Interviewer: What is the target?

Designer: Toyonsin, a protein from Bacillus, and the binder is a nanobody. Every structure and outcome here is a computed view of the interface, with no laboratory measurement behind it.

Interviewer: These are the sequences, numbered sequentially rather than by an antibody scheme.

Target: MINTAWKIIKALQKYGTKAYNVIKKGGQAMYDSFMAAKAKGWTHAAWWLVEHGSTLGTFYDLLKAAGLID

Starting nanobody: QVQLVESGGGSVQAGGSLRLSCAASGSTISTYVMAWFRQAPGKGREGVAVIDGDFITSDAVKGRFTISQDNAKNTLYLQMNSLKPEDTAMYYCAATDKGRYYRGLRSSENYPYWGQGTQVTVSS

The predicted pose of the binder on its target:
């Protein structure tokens, strides 16, 4: 789970707006909650993902399907 | 049931380094989520770092501390660089079972197994 959180974060850092648009497809409410954590810094974003396992899985699957995670 | 014993604490001047060890027995640490916590006088235990393959640290120690484990030696480590007086605390090794939802991995309440602690004192 921790390495999956960092894979998501690396994709967001590398692809910017493209990756943000992809994870938003998982739902506005989970996206907004994640973005509030990210606003506090990437360490907070990593902890948020680890602590929200269903959202972590959704973001990973969306990014992987979009070809933004290996 | 895993038993945990910390070592490597001591006194160091600000800017110095220490490496803490946590020797485990009774079970293999690869079957647990492993963590370091610390407790300064008058404060609660705060999570410092958690490892399960990759790792995350607290903001307070990001970039300065690295958690690692050596499964062959059944030992958890905390490499502490660029130490500050604010890092003065009793440091504890902790373990919780894998497969749990990771909610609360920063909370001491979710770790059933603890070492006795090792004191780190950083003087200015």
């Amino acid at each position: 789970m921790i390495n999956t959180a960092w894979k998501i974060i690396k994709a967001l850092q590398k692809y910017g707006t493209k990756a943000y648009n992809v994870i938003k497809k998982g739902g506005q409410a989970m996206y907004d909650s994640f973005m509030a954590a990210k606003a506090k810094g990437w360490t907070h974003a990593a902890w948020w993902l680890v602590e929200h396992g269903s959202t972590l899985g959704t973001f990973y699957d969306l990014l992987k399907a979009a070809g933004l995670i290996d | 049931q895993v038993q945990l014993v910390e070592s490597g604490g001591g006194s160091v001047q600000a800017g110095g380094s220490l490496r803490l060890s946590c020797a485990a027995s009774g079970s293999t640490i690869s079957t647990y989520v492993m963590a370091w916590f610390r407790q300064a006088p008058g404060k609660g235990r705060e999570g410092v770092a958690v490892i399960d393959g990759d790792f995350i640290t607290s903001d307070a120690v990001k970039g300065r501390f690295t958690i690692s484990q050596d499964n062959a030696k059944n030992t958890l480590y905390l490499q502490m660089n660029s130490l500050k007086p604010e890092d003065t605390a009793m440091y504890y090794c902790a373990a919780t079972d894998k497969g749990r939802y990771y909610r609360g991995l920063r909370s001491s309440e979710n770790y059933p197994y603890w070492g006795q602690g090792t004191q780190v004192t950083v003087s200015s």

Where is the site?

Designer: It is mostly helical, joining the target's N-terminal Met1, Ile2, Asn3 and Trp6 with Thr43, His44, Ala46, Trp47, Val50 and Glu51. The nanobody approaches with its CDR2 and CDR3 loops. Both chains have a Val50, so I specify which I mean.

Interviewer: Substitutions are all in the binder, and the best design so far is the parent sequence. What does Asp54→Gly + Tyr101→Asp + Tyr102→Gly + Ser107→Gly do?

Designer: Predicted affinity rises, and this variant becomes the parent sequence. In CDR2, Asp54 lies against the target's Ile2, Asn3 and Trp6, whereas Gly54 hydrogen-bonds to Asn3 through its backbone. In CDR3, Gly102 trades tyrosine's contact with target Met1 for a backbone-to-backbone hydrogen bond with target Val50. Asp101 grazes those same target residues, and position 107 stays out of contact.

The binder's Arg103 now engages target Glu51 and its Leu105 reaches target Trp47, though its Thr57 loses a backbone hydrogen bond to Trp47. Smaller side chains may let the loops settle closer, but no single substitution can take the credit.

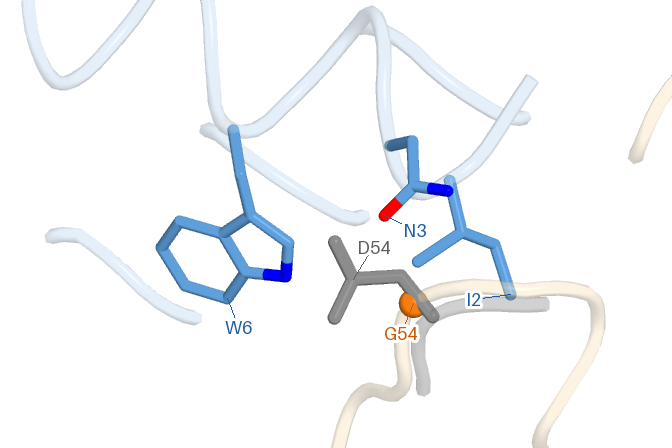
Asp54→Gly beside target Ile2, Asn3 and Trp6, with the old side chain gray, the new one orange and target residues blue. Dashes in these pictures mark polar contacts in a single prediction; some don't hold up in repeat predictions, and the text doesn't count them.

Interviewer: What about Gly54→Lys + Phe55→Leu + Asp101→Glu + Arg106→Ile?

Designer: Predicted affinity falls sharply. No reliable binding arrangement emerges, so only the old contacts can guide us. In the parent sequence, Arg106 rests on target Trp47 and forms a salt bridge with target Glu51. Isoleucine cannot supply that charge, which is one possible cause among several.

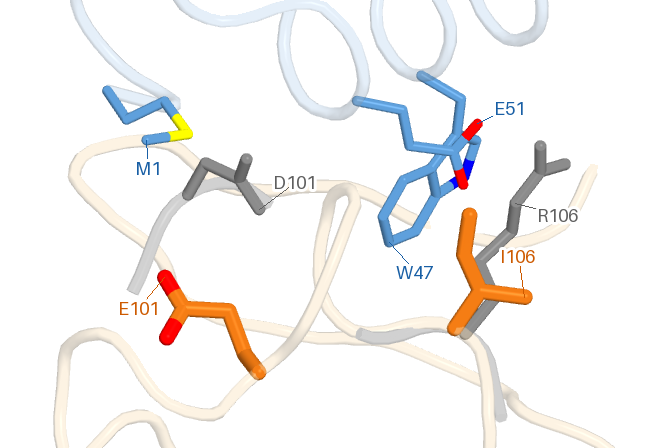
Arg106→Ile and Asp101→Glu overlaid on the parent pose, near target Met1, Trp47 and Glu51.

Interviewer: And Gly54→Asn + Gly102→Tyr + Arg103→Gly + Ser108→Ala?

Designer: That is expected to hurt badly, and the placement becomes uncertain. Both glycines that hydrogen-bond to the target acquire side chains, while Arg103 loses the one that lies along target Glu51 and bonds to its backbone. Ser108 has no stable contact to lose.

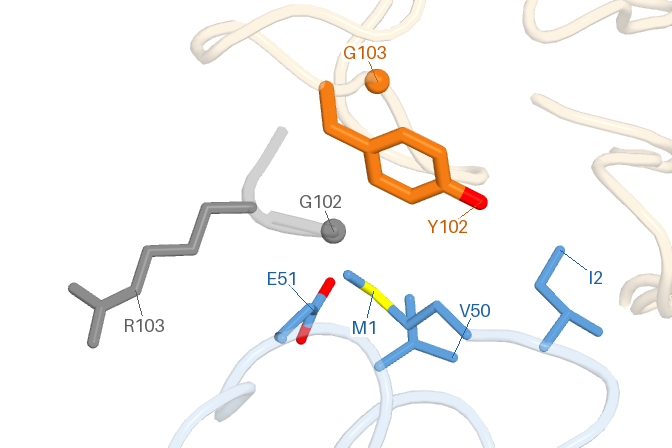
Gly102→Tyr and Arg103→Gly overlaid on the parent pose, near target Met1, Ile2, Val50 and Glu51.

Interviewer: How does Phe55→Leu + Gly102→Tyr fare?

Designer: It is predicted to be strongly deleterious, with no dependable pose. Both positions bond through their backbones in the parent sequence, 55 to target Trp6 and 102 to target Val50. Tyrosine is accommodated at 102 in the starting design but may crowd the rearranged loop. The leucine could also be responsible.

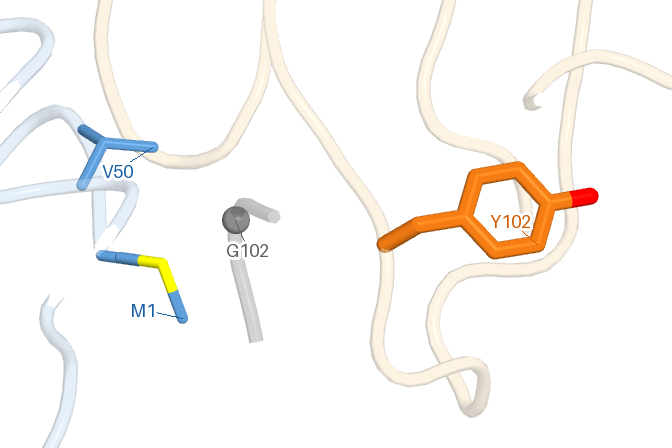
Gly102→Tyr overlaid on the parent pose, near target Met1 and Val50.

Interviewer: What happens with Phe55→Leu + Thr57→Ser + Asp59→Trp + Arg106→Ala?

Designer: Predicted affinity drops steeply, and the nanobody has no clear placement. Alanine removes the salt bridge to target Glu51 and most of the side chain covering target Trp47. Tryptophan also brings a bulky ring where Asp59 meets target Thr43, a residue that Thr57 only brushes. Either change might disturb the fit.

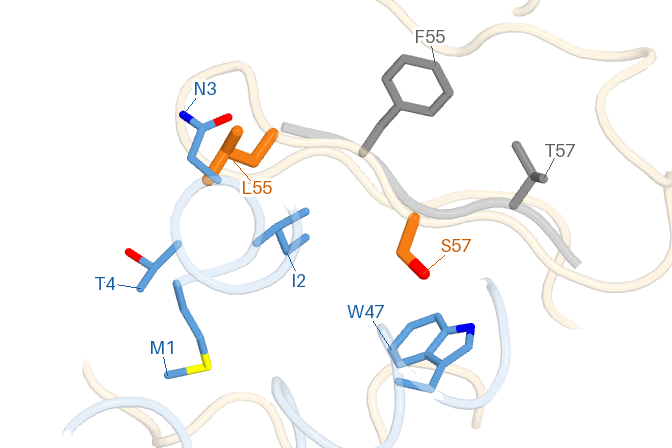
Phe55→Leu and Thr57→Ser overlaid on the parent pose, near target Met1, Ile2, Asn3, Thr4 and Trp47.

Interviewer: What of Asp52→Val + Asp101→Thr + Gly102→Arg + Arg103→Met?

Designer: The combination is expected to hurt considerably and yields no trustworthy complex. Asp52 only skims target Ile2, but the other substitutions rewrite the CDR3 stretch facing target Val50 and Glu51. Methionine lacks arginine's hydrogen-bond donors, and an arginine one position earlier probably points elsewhere.

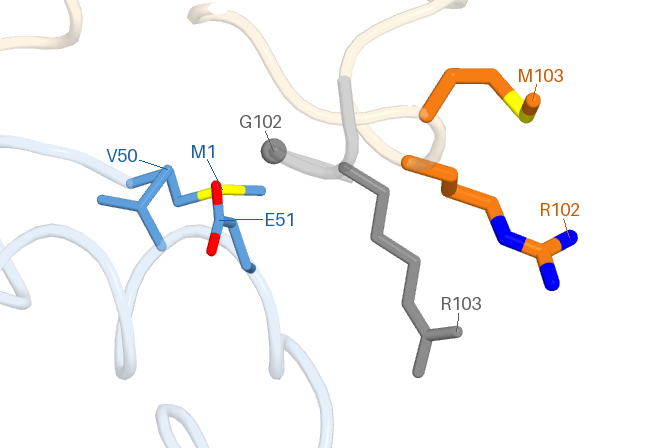
Gly102→Arg and Arg103→Met overlaid on the parent pose, near target Met1, Val50 and Glu51.

Interviewer: And Asp101→Glu alone?

Designer: Predicted affinity falls a long way, and the pose becomes unreliable. The charge is the same and Asp101 hardly meets target Met1 and Val50, so contacts don't explain it. Perhaps the shorter aspartate supports the loop's shape. This substitution could by itself account for the earlier decline in the variant containing it.

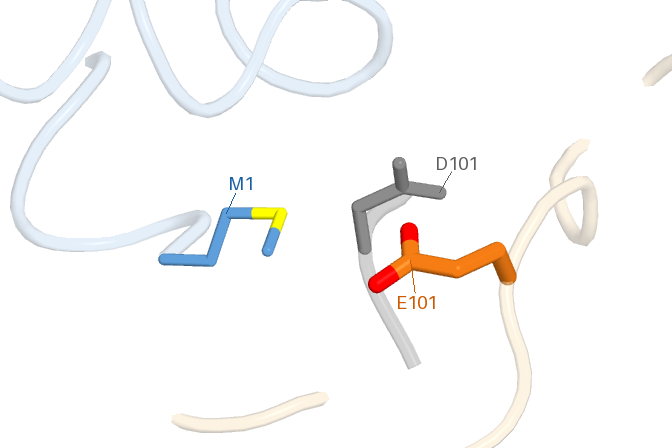
Asp101→Glu overlaid on the parent pose, near target Met1.

Interviewer: What does Gly53→Pro + Ile56→Phe give?

Designer: A large loss in predicted affinity, without a convincing pose. Ile56 nestles against the target's hydrophobic Ile2, Ala46 and Trp47, where a phenyl ring may be too wide. Gly53 makes only slight contact with target Asn3, but proline could restrict the CDR2 backbone.

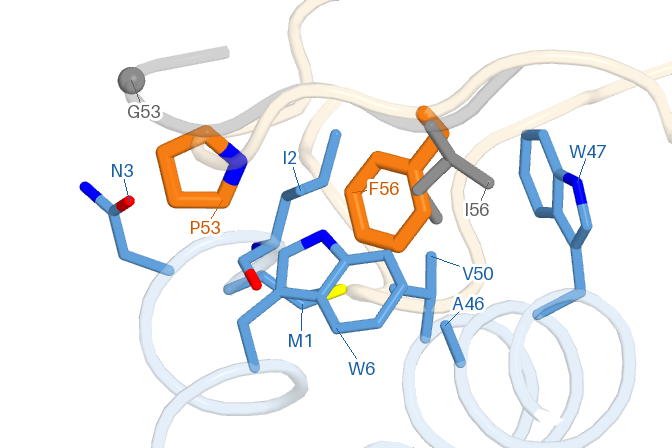
Ile56→Phe and Gly53→Pro overlaid on the parent pose, near target Ile2, Asn3, Trp6, Ala46 and Trp47.

Interviewer: How about Ile56→Val + Arg106→Leu?

Designer: This pair is predicted to be highly deleterious, and its position on the target is unresolved. Valine is a carbon smaller and may underfill the space beside target Ile2, Ala46 and Trp47. Leucine cannot pair electrostatically with target Glu51. Their effects can't be separated.

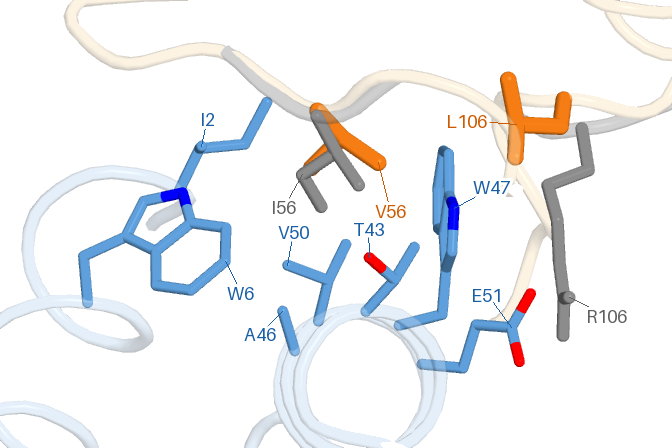
Ile56→Val and Arg106→Leu overlaid on the parent pose, near target Ile2, Ala46, Trp47 and Glu51.

Interviewer: And Val50→Tyr + Ile56→Phe + Asp101→Phe + Arg106→Met?

Designer: Predicted affinity plunges, with no settled arrangement. The binder's Val50, Ile56 and Arg106 all touch target Trp47 in the parent sequence, so much of that ring's surroundings changes at once. The aromatics may crowd it, while the salt bridge and Asp101 are also removed.

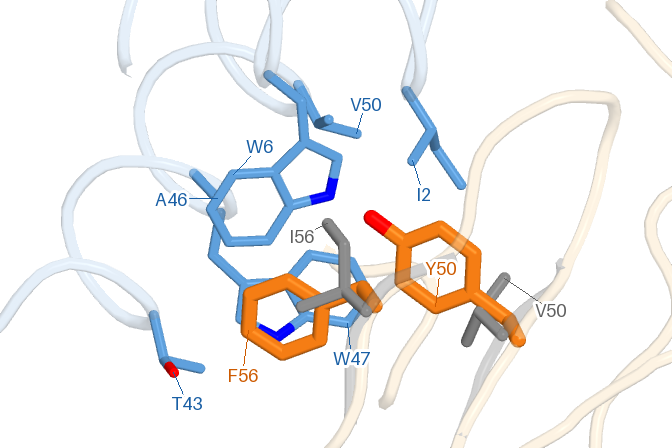
Ile56→Phe and Val50→Tyr overlaid on the parent pose, near target Ile2, Trp6, Ala46 and Trp47.

Interviewer: What does Leu105→Ile do?

Designer: It is expected to help, and it joins the parent sequence. Leucine at this CDR3 position contacts only target Trp47. Isoleucine keeps that contact and extends to target Ile2 and Val50. The two are the same size, so branching nearer the backbone seems to suit this hydrophobic patch better.

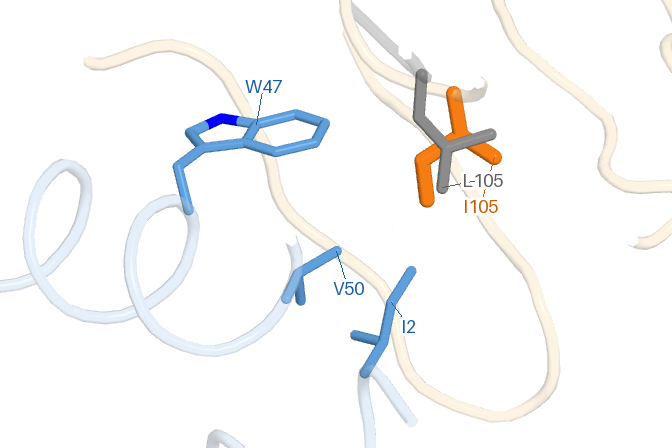
Leu105→Ile beside target Ile2, Trp47 and Val50.

Interviewer: What about Asp101→Thr?

Designer: Predicted affinity falls markedly. Threonine still grazes target Met1 but no longer target Val50, and the binder's Arg103 stops packing against target Glu51. Since glutamate also does poorly here, I infer that this loop depends on aspartate's combination of length and charge, possibly to position Arg103.

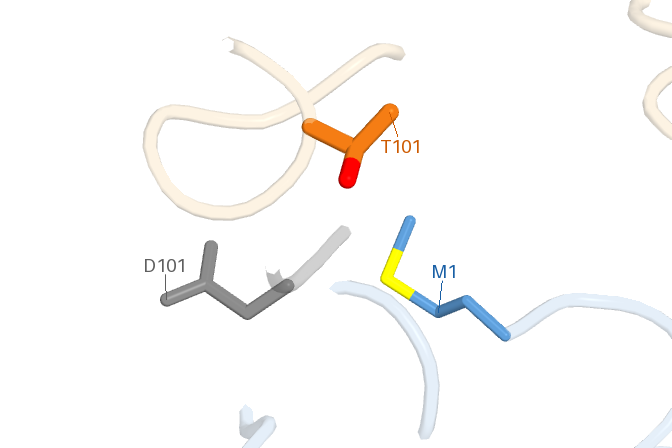
Asp101→Thr near target Met1, with the old binder overlaid on the new pose.

Interviewer: And Phe55→Asn + Thr57→Leu?

Designer: The pair is predicted to be beneficial, and both substitutions are carried forward. Asn55 keeps the backbone hydrogen bond to target Trp6, and Leu57 brushes target Thr43 just as threonine does. The contacts don't explain the gain or show which substitution provides it.

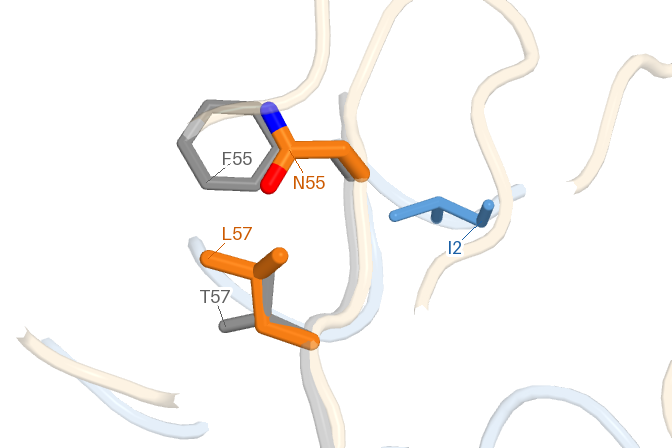
Phe55→Asn and Thr57→Leu, shown with target Ile2.

Interviewer: How does Asn55→Met + Arg103→Tyr come out?

Designer: It is expected to hurt severely, leaving the pose in doubt. Methionine could in principle keep the backbone bond to target Trp6. Tyrosine, though, lacks arginine's flexible reach and positive charge beside target Glu51, making it a plausible but unproven cause.

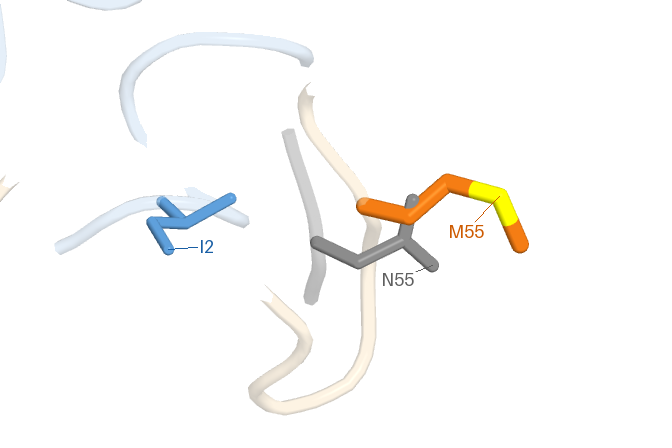
Asn55→Met, shown with target Ile2.

Interviewer: What about Val50→Phe + Gly54→Glu + Asn55→Tyr + Arg103→His?

Designer: Predicted affinity falls heavily. Phe50 still touches target Trp47, and Tyr55 keeps the backbone bond to target Trp6. Glu54 exchanges glycine's hydrogen bond for packing on target Ile2, Asn3 and Trp6 and a salt bridge with target Lys10. The binder's Asp52 also gains bonds to the target's N-terminal backbone.

However, His103 only skims target Val50 and Glu51, Asp59 lets go of target Thr43, and Ile105 loses target Val50. The gains near the N-terminus apparently don't compensate for losses along the other helix.

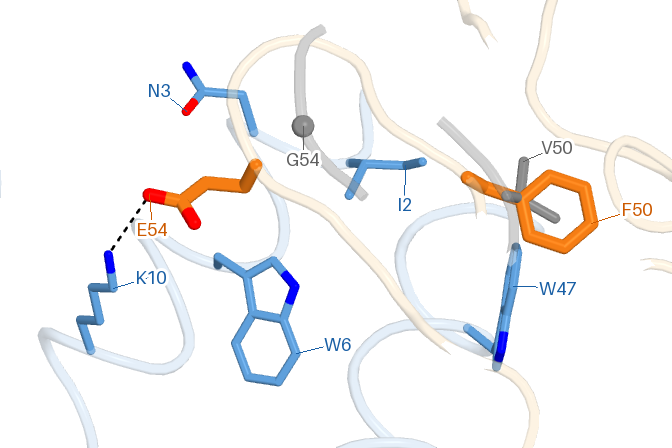
Gly54→Glu and Val50→Phe beside target Ile2, Asn3, Trp6, Lys10 and Trp47.

Interviewer: And Asn55→Phe + Asp97→Asn + Ile105→Leu + Tyr111→Trp?

Designer: This variant is predicted to be very deleterious, and the nanobody shifts. Leu105 leaves target Trp47 and Val50 for a glancing contact with target His52. Trp111 gains a hydrogen bond to target Glu51 and the binder's Phe37 reaches Trp47, but Arg103 loses Glu51 and Gly54 loses its bond to target Asn3.

Position 55 keeps its backbone bond, and 97 remains out of contact. Phe55 and Leu105 both occur in earlier parent sequences, so the substitutions at 97 and 111 may contribute to the shift.

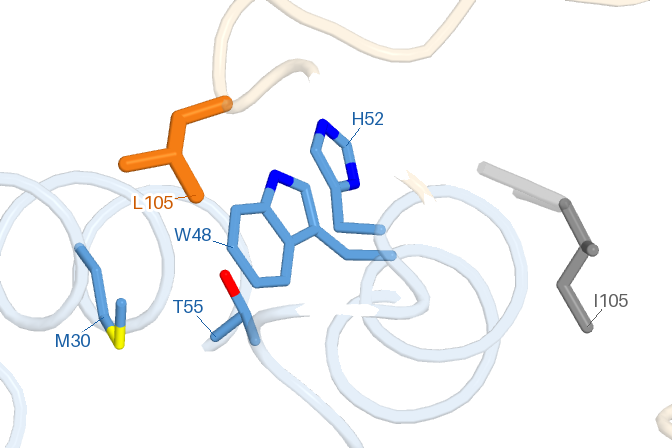
Ile105→Leu near target Met30, Trp48, His52 and Thr55, with the old binder overlaid on the new pose.

Interviewer: What does Ile56→Tyr + Arg103→Asn do?

Designer: It lowers predicted affinity greatly, and no credible pose remains. Tyrosine puts a large ring and a hydroxyl into the hydrophobic spot by target Ile2, Ala46 and Trp47. Asparagine can donate hydrogen bonds but may be too short to reach target Glu51.

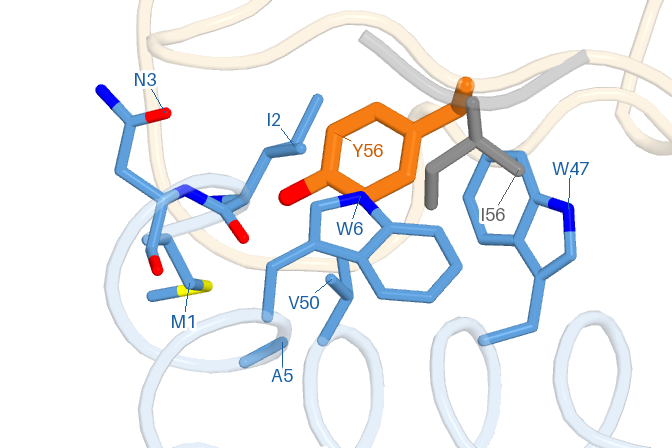
Ile56→Tyr overlaid on the parent pose, near target Ile2, Trp6, Trp47 and Val50.

Interviewer: And Ile56→Met + Leu57→Gln + Asp59→Leu + Arg106→Tyr?

Designer: These are expected to hurt substantially, with the placement again uncertain. Leu59 cannot make aspartate's side-chain hydrogen bond to target Thr43, Tyr106 cannot form the salt bridge to target Glu51, and Met56 lacks isoleucine's branched shape. Any of these could matter.

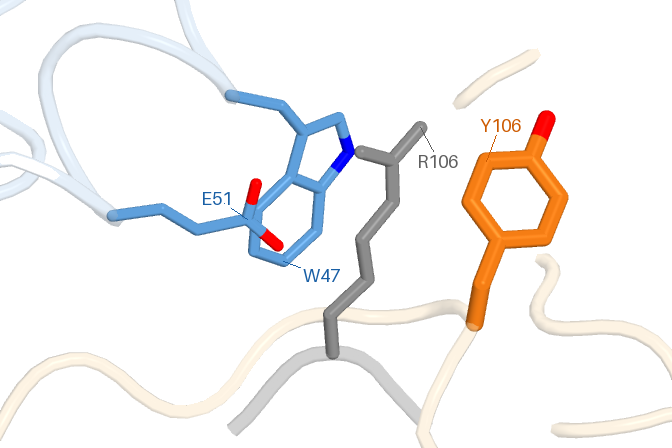
Arg106→Tyr overlaid on the parent pose, near target Trp47 and Glu51.

Interviewer: Which design comes out best overall?

Designer: The one carrying Asp54→Gly + Phe55→Asn + Thr57→Leu + Tyr101→Asp + Tyr102→Gly + Leu105→Ile + Ser107→Gly. Its predicted affinity is far above the starting design's, and its interface is modelled with confidence.

Its sequence is: QVQLVESGGGSVQAGGSLRLSCAASGSTISTYVMAWFRQAPGKGREGVAVIDGGNILSDAVKGRFTISQDNAKNTLYLQMNSLKPEDTAMYYCAATDKGRDGRGIRGSENYPYWGQGTQVTVSS

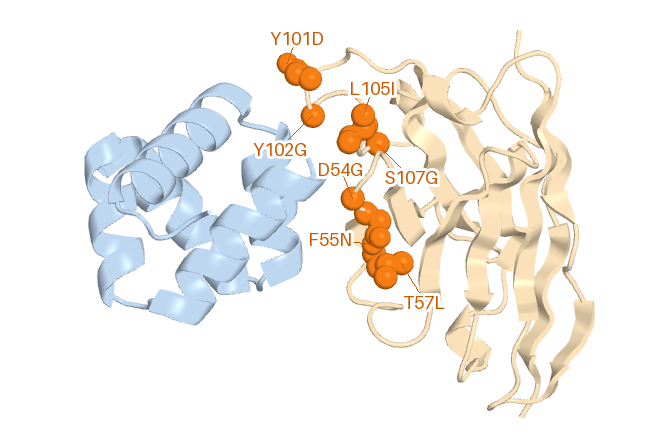
The whole final complex, with the target pale blue, the binder pale orange and side chains that differ from the start as orange spheres.

Interviewer: So what does this target want from a binder?

Designer: The predictions favor aliphatic packing around target Trp47, supplied by the binder's Val50, Ile56 and Ile105. Ile56 also covers target Ile2 and Ala46, and Ile105 reaches target Val50. Polar contacts frame that core. Arg103 bonds to the backbone of target Glu51, Arg106 forms a salt bridge with it while resting on Trp47, and Asp59 and framework Lys62 bond to target Thr43. The backbones of Gly54 and Asn55 hold target Asn3 and Trp6.

They also favor Asp101 and Gly102 in CDR3, and Asn55 together with Leu57 in CDR2. They disfavor aromatics at binder positions 50 and 56, larger residues in place of Gly54 or Gly102, and replacing either arginine, though all that evidence comes from combined substitutions. The clearest single-position lessons are to prefer isoleucine to leucine at 105 and to avoid glutamate or threonine in place of Asp101, however little it touches the target.